The target was a bacterial ferrous iron transporter FeoA-like domain-containing protein.

Target sequence: MKEHRSIRQMAVGEKACIARISAEGELGRRIRDMGLVPGAEVEIVGRAPLNDPVALRLKGFTLSLRNNEADYLFVAKRNGDQA

Starting nanobody, numbered sequentially along the chain: QVQLQESGGGLVQAGGSLRLSCAASGSISSIYIEGWYRQAPGKEREFVAGIDSGGSTYYADSVKGRFTISRDNAKNTVYLQMNSLKPEDTAVYYCAVLELPPPSGGSYLGLVKEYWGQGTQVTVSS

Predicted complex (target, then binder):
Amino acid sequence: MKEHRSIRQMAVGEKACIARISAEGELGRRIRDMGLVPGAEVEIVGRAPLNDPVALRLKGFTLSLRNNEADYLFVAKRNGDQA
Amino acid sequence: QVQLQESGGGLVQAGGSLRLSCAASGSISSIYIEGWYRQAPGKEREFVAGIDSGGSTYYADSVKGRFTISRDNAKNTVYLQMNSLKPEDTAVYYCAVLELPPPSGGSYLGLVKEYWGQGTQVTVSS
Repeated sequence: MKEHRSIRQMAVGEKACIARISAEGELGRRIRDMGLVPGAEVEIVGRAPLNDPVALRLKGFTLSLRNNEADYLFVAKRNGDQA
Repeated sequence: QVQLQESGGGLVQAGGSLRLSCAASGSISSIYIEGWYRQAPGKEREFVAGIDSGGSTYYADSVKGRFTISRDNAKNTVYLQMNSLKPEDTAVYYCAVLELPPPSGGSYLGLVKEYWGQGTQVTVSS
């Protein structure tokens, strides 16, 4: 039912792990090439005006995604994370 | 290229207040996010507060209601007002600017350019 949340549902400052990526083809390849893969830890570090795009922090760098790109990314709580 | 200089850290008793400042110099694009992060010894760096180029503010749950971020565009300076300080707030506080890439072909999937200050120590004694 709800073990995997959309990136859109995350609050700014919230941390999580990518659990599933539903994108295929060229978009899926670009997402993976940028390090957005199952198990990767991500943090919402901000959203641009009008809430699009979103800035996601990974280990060592930060990525910008539009909402329609972020809709392919689903997350779960980090192990040991107090939230 | 952007340079950031933090100030305002120090030692304060629990329940007290401090105001951090982050002065920016250099040029920043029209789409950016400014913020404060902190790192305590032995812990990972964590988000504290942010403000985007349109003025919307964001806070970590642990500081909501106690900390306020604001920006003075004329001085190119971001402030963090920290009230009701707790020993758990003890950390080195870092100012950051996250410069988002301009949209290209309707896609924003790309690297965000990060600029960081040197950090200022905040110590909250019990």

All structures and binding effects here were predicted rather than measured, and experiments might show otherwise.

## Step 1: L98Y, V112K, E114W

The predicted verdict on L98Y, V112K and E114W, all in the binder's CDR3, was greatly reduced binding. In the starting design, L98 lay against target V45, V112 paired its backbone with target T62 and covered the T62–S64 strand, and E114 formed a salt bridge with target R57. The variant could not be placed reliably, so no single swap could be blamed. The starting sequence remained the working design.

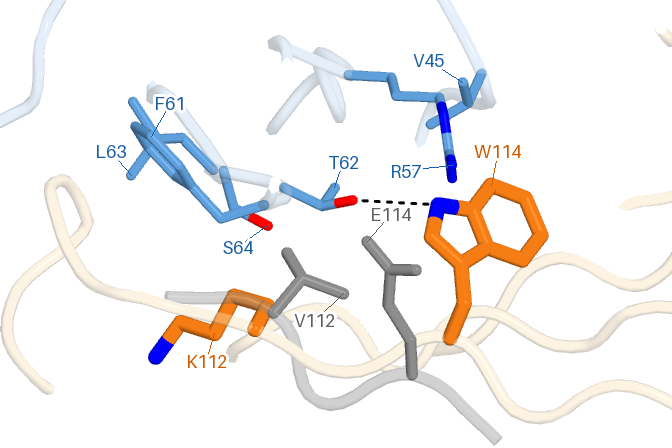
V112K and E114W near target V45, R57 and F61–S64, with old side chains gray, new ones orange and target residues blue. Here and below, any dashes link polar atoms that lie close in one sampled model; the text follows the consensus of the predictions, so the two can differ.

## Step 2: I33D, L109G, E114F

The computed affinity of the I33D, L109G and E114F variant came out far behind the working design. Binder I33, in CDR1, had rested on target G46, and L109 on target R30, M34 and L65. No dependable complex emerged. Stripping nonpolar surface from both places while giving up the E114 salt bridge may have been too costly.

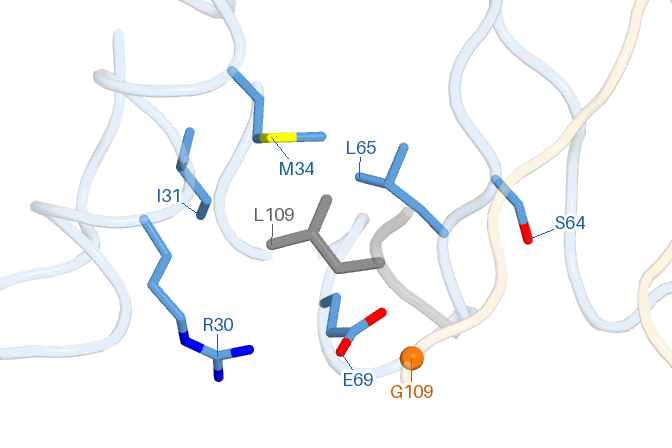
L109G near target R30, M34 and L65, with the variant laid onto the earlier pose.

## Step 3: S107I, Y108D, G110F

With S107I, Y108D and G110F in CDR3, modelled binding held steady. Position 107 traded a hydrogen bond to target E69 for contact with target L27. D108 lost the tyrosine's packing against target P53 and R66 but made a backbone hydrogen bond to E69. F110 kept the main-chain pairing with target S64, which evidently did not require glycine. The swaps were not kept.

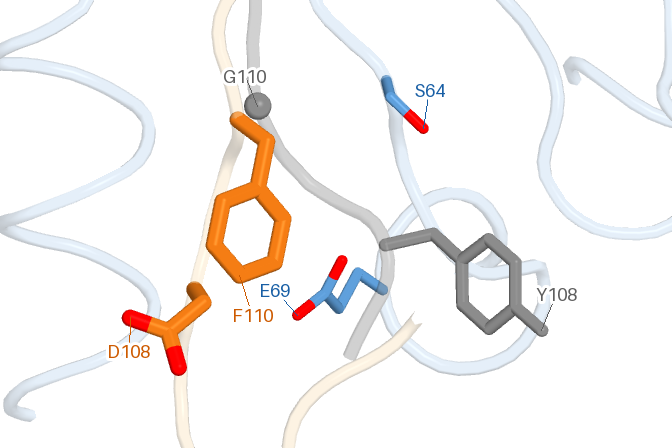
Y108D and G110F near target S64 and E69, with the old binder laid onto the new pose.

## Step 4: I33T, D52G, L109I

When I33T, D52G and L109I were made, predicted recognition of the target continued essentially unaltered. T33 only grazed target V45 and G46, and G52, in CDR2, let go of target P49. I109 settled against target I31, L63, L65 and E69, while binder Y32 picked up target G46–A48. Those gains may have offset the losses, and the working design stood.

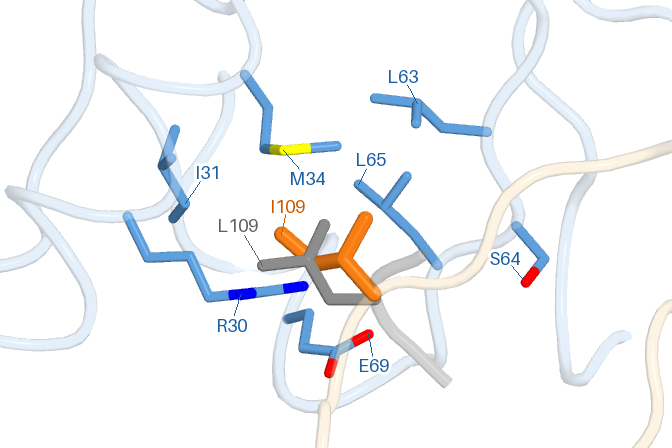
L109I among target R30, I31, M34, L63, L65 and E69.

## Step 5: L98D, L100G, L111F

Predicted binding by the L98D, L100G and L111F variant trailed the working design by a wide margin. These CDR3 leucines had all met nonpolar target residues: L98 at V45, L100 at P53, and L111 at M34, F61 and L63. The variant had no trustworthy placement, but a charge, a gap and a rigid ring plausibly spoiled that hydrophobic fit between them.

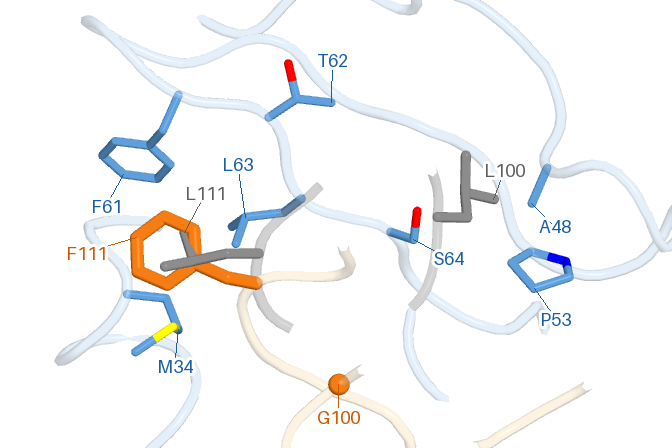
L111F and L100G near target M34, P53, F61 and L63.

## Step 6: L100H, G110S, E114K

For L100H, G110S and E114K, the computed verdict was much weaker binding, and the complex was too uncertain to read. Lysine at 114 would have faced target R57 with a like charge in place of a salt bridge. Repulsion was a reasonable suspect, though it could not be separated from the histidine beside target P53 or the serine beside target S64.

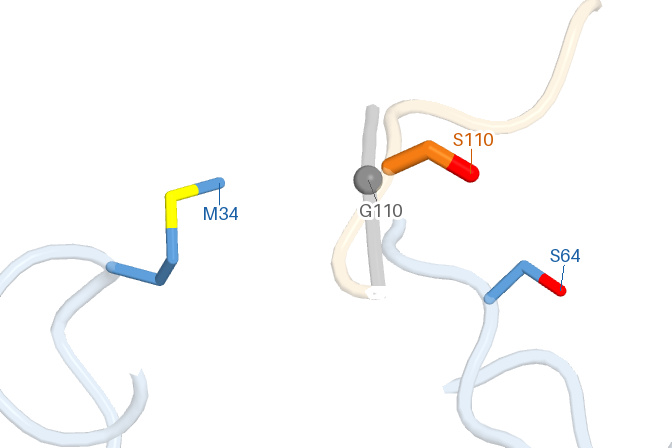
G110S near target M34 and S64.

## Step 7: E114L

Set against the working design, the predicted affinity of E114L came out about even. The salt bridge to target R57 and hydrogen bond to target T62 gave way to leucine resting against R57, and binder L98 and L100 gained contact with target A55 and A48, respectively. The salt bridge thus appeared replaceable, perhaps because arginine also offers a hydrocarbon stem to lean on. The swap was not kept.

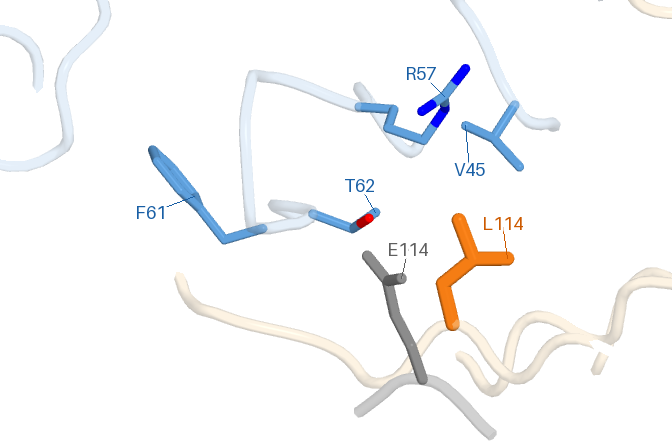
E114L near target V45, R57, F61 and T62.

## Step 8: G106L

With G106L in CDR3, computed binding stayed level. The glycine's backbone hydrogen bond to target R66 disappeared, and leucine found no lasting partner. Binder S107 and Y108 also lost contacts, while L109 gained target I31. This stretch of the loop seemed to contribute little, and glycine stayed.

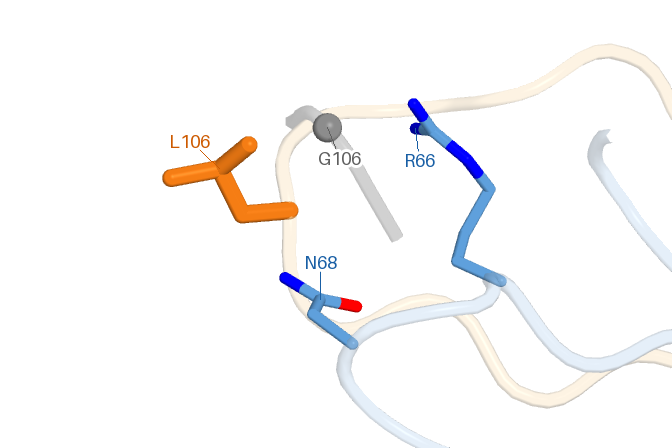
G106L near target R66 and N68.

## Step 9: D52N

When D52N was made in CDR2, predicted recognition of the target improved. Asparagine kept the aspartate's contact with target P49 and added a hydrogen bond to the backbone of target R47. The two side chains are similar in shape, but the amide can donate a hydrogen bond where the carboxylate cannot, which probably explained the gain. Elsewhere, binder L109 gained target I31 and G106 lost its bond to target R66. D52N entered the working design.

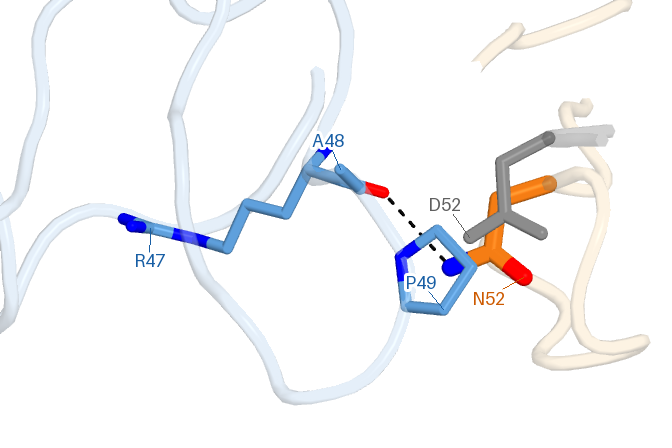
D52N beside target R47, A48 and P49.

## Step 10: I33Y, L98E, E114D

Modelled binding by the I33Y, L98E and E114D variant fell short of the working design. Y33 spread over more of the target and hydrogen-bonded to its backbone at A48 and P53, while E98 and D114 both formed salt bridges with target R57. Binder L100 lost target P53, and L109 its bond to target E69. The interface looked richer on balance, so the contacts did not explain the decline.

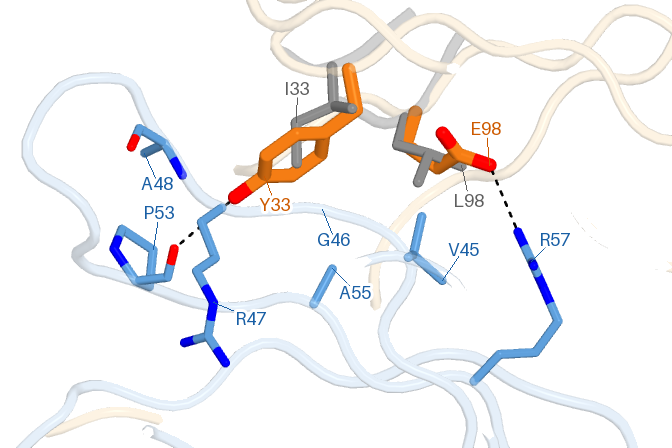
I33Y and L98E near target V45–A48, P53, A55 and R57.

## Step 11: E99Q, S107E, E114M

The predicted verdict on E99Q, S107E and E114M was improved binding. S107 had only brushed target E69, whereas E107 formed a salt bridge with target R30, albeit close to E69's like charge. M114 replaced the glutamate's polar bonds with packing against target V45 and R57. Position 99 had no steady contact before or after. The credit could not be divided, and all three swaps were carried forward.

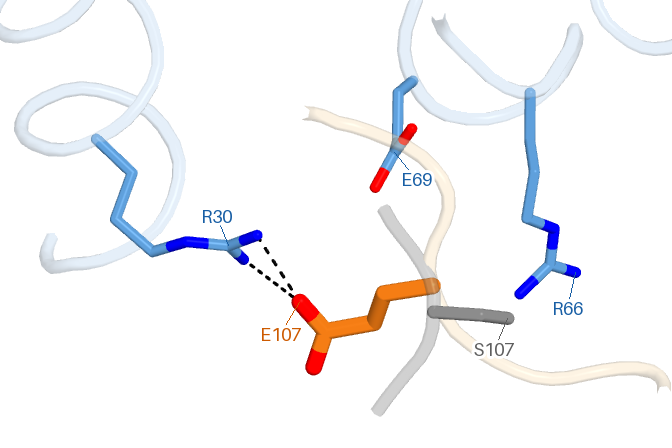
S107E near target R30, R66 and E69.

## Step 12: I31S, Y108D, G110E

With the binder swaps I31S, Y108D and G110E, computed affinity came out behind the working design. Position 31, in CDR1, stayed at the fringe of target A48. D108 merely skimmed target R66, where the tyrosine had sat firmly, and E110 kept the backbone pairing with target S64. Adding two acids near binder E107 may have made the loop too negative for a site containing target E69.

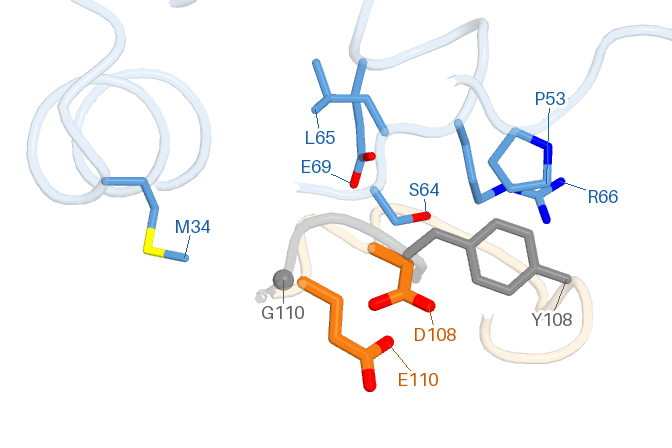
Y108D and G110E near target S64, R66 and E69.

## Step 13: Y108K, L109Q, L111R

With Y108K, L109Q and L111R, predicted binding deteriorated sharply. Y108 had leaned on target R66, and the leucines had covered a largely nonpolar target patch including I31, M34, F61, L63 and L65. None of the replacements held a steady contact, the binder shifted, and its E107 lost the salt bridge to target R30. The patch probably offered these polar and charged groups little in return for shedding water.

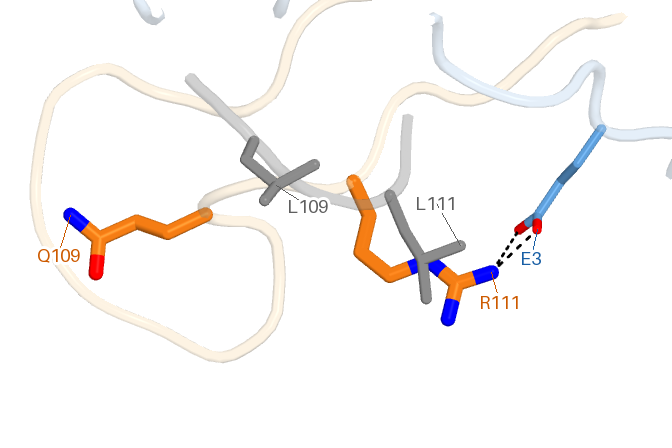
L109Q and L111R with target E3, the old binder laid onto the new pose.

## Step 14: I31L, Y108D, G110V

When the binder received I31L, Y108D and G110V, modelled recognition was about the same. L31 made fuller contact with target A48 and P49, D108 stayed against target R66, and V110 preserved the backbone bond to target S64. Because Y108D was tolerated here and in step 3, the loss in step 12 more likely involved its companion swaps. Nothing was carried forward.

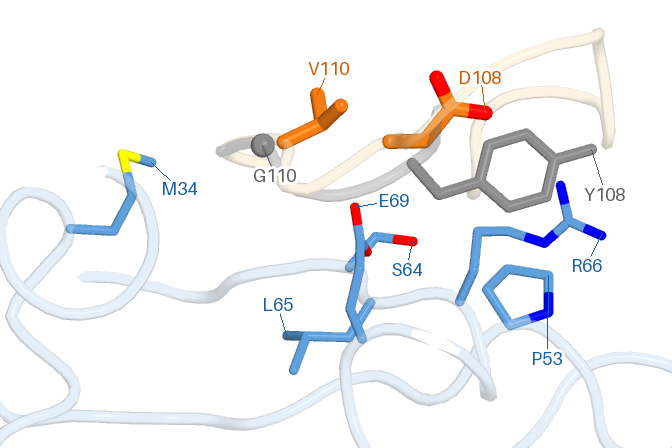
Y108D and G110V near target S64, R66 and E69.

## Step 15: L98F, L109P, M114E

Predicted binding by the L98F, L109P and M114E variant surpassed that of the working design. Position 98 moved from target A55 and T62 onto V45. P109 sat against target L65 and E69, giving up the leucine's reach to R30, I31 and M34, and E114 restored the bonds to target R57 and T62. Binder L100 shifted to target S64, and P103 newly engaged target R66. Proline may have stiffened the loop in a useful shape, though its effect was not isolated. All three swaps were kept.

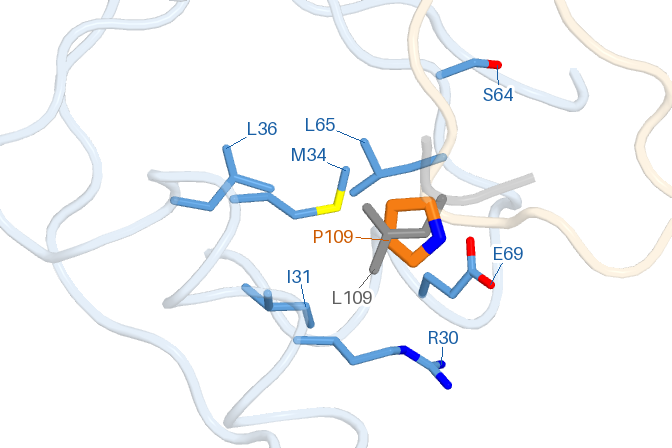
L109P among target R30, I31, M34, L65 and E69.

## Step 16: Y58K, F98W, E114F

The computed verdict on Y58K, F98W and E114F was a large loss of binding, with no credible placement on the target. Y58, in CDR2, had covered target V12, F98 had met target V45, and E114 had bonded to target R57 and T62. Two larger rings may have crowded that strand surface, or lysine may have suited V12 poorly.

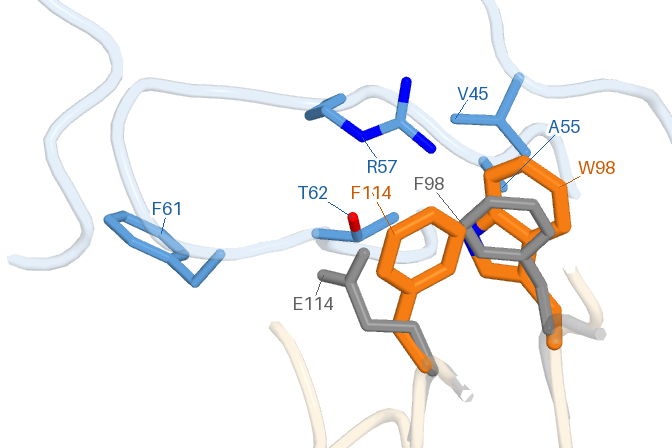
F98W and E114F near target V45, R57 and T62, with the variant laid onto the earlier pose.

## Step 17: Y58N, F98L, P109L

The expected affinity of the Y58N, F98L and P109L variant came out behind the working design. N58 still touched target V12, L98 still met target V45, and L109 lay against target R30 and L65. Binder P103 lost its hold on target R66, with S104 supplying a backbone hydrogen bond instead. This supported a benefit from F98, P109 or both, although Y58N clouded the comparison.

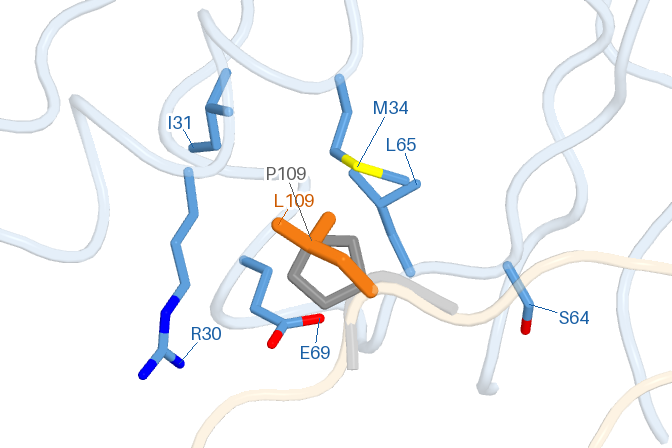
P109L among target R30, M34, L65 and E69.

## Step 18: Y58N, V112N, E114D

With Y58N, V112N and E114D, modelled binding fell steeply. None of the new residues kept a stable contact, so their links to target V12, R57 and T62–S64 vanished. Valine favors an extended backbone far more than asparagine does, so V112N may have undone the pairing with target T62. The other two swaps had each appeared in weaker variants and could also have contributed.

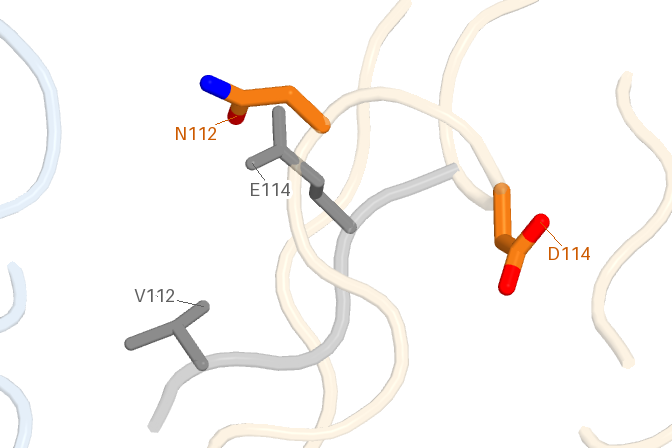
V112N and E114D, with the old binder laid onto the new pose and no target residues drawn.

## Step 19: L100I

When L100I was made in CDR3, predicted recognition deteriorated. Leucine had rested on target S64, whereas isoleucine only grazed it and target A48, P53 and A55. Binder P103 lost its packing against target R66, and Y108 its hydrogen bond to S64, although G110 gained one there. Since both side chains are hydrophobic and equal in size, branching nearer the backbone was the likely problem. Leucine stayed.

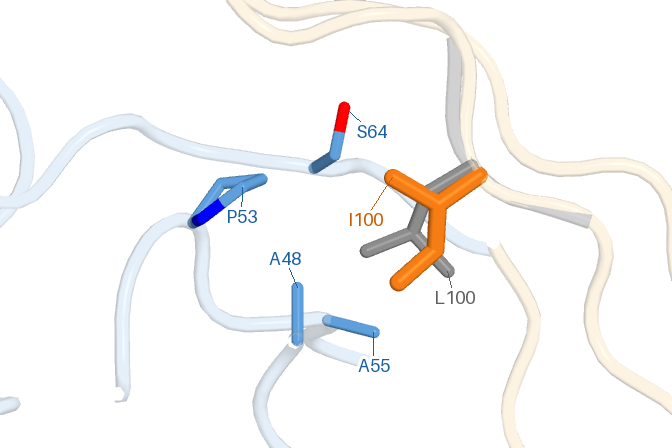
L100I near target A48, P53, A55 and S64.

## The resulting design

The best design came from step 15 and carried D52N, L98F, E99Q, S107E and L109P, with position 114 back at glutamate. It was predicted to bind far better than the start, through a confidently modelled interface.

Final sequence: QVQLQESGGGLVQAGGSLRLSCAASGSISSIYIEGWYRQAPGKEREFVAGINSGGSTYYADSVKGRFTISRDNAKNTVYLQMNSLKPEDTAVYYCAVFQLPPPSGGEYPGLVKEYWGQGTQVTVSS

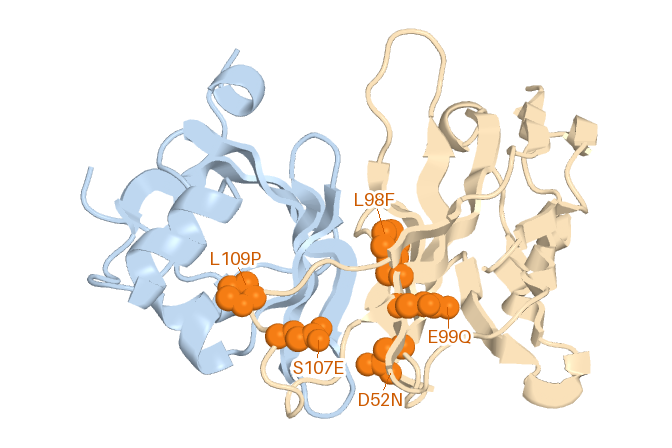
The whole final complex, with the target pale blue, the binder pale orange and side chains that differ from the start as orange spheres.

## What the target wanted

The predictions favored a CDR3 running along the target's F61–L65 strand, with binder G110 and V112 pairing their backbones with target S64 and T62. Nonpolar side chains surrounded that pairing: F98 on target V45, leucine rather than isoleucine at 100, P109 on target L65, L111 on target F61, and valine at 112. Position 114, facing target R57, accepted either glutamate or a flexible nonpolar residue such as leucine or methionine.

Outside CDR3, the clearest predicted preference was asparagine at 52, bonded to the backbone of target R47. Binder I33 and Y58 covered target G46 and V12. Framework E44 formed salt bridges with target K15 and R78, and framework F47 met target V12 and G13, though neither was varied. Binder positions 106–108 and 110 were comparatively forgiving, and the E107 salt bridge was not among the final contacts.

The predictions disfavored variants with acids at 98, glycine or polar residues at 100 or 109, polar or charged residues at 111 or 112, and aromatics, lysine or aspartate at 114. Each of these came alongside other swaps, so they stood as cautions rather than isolated effects.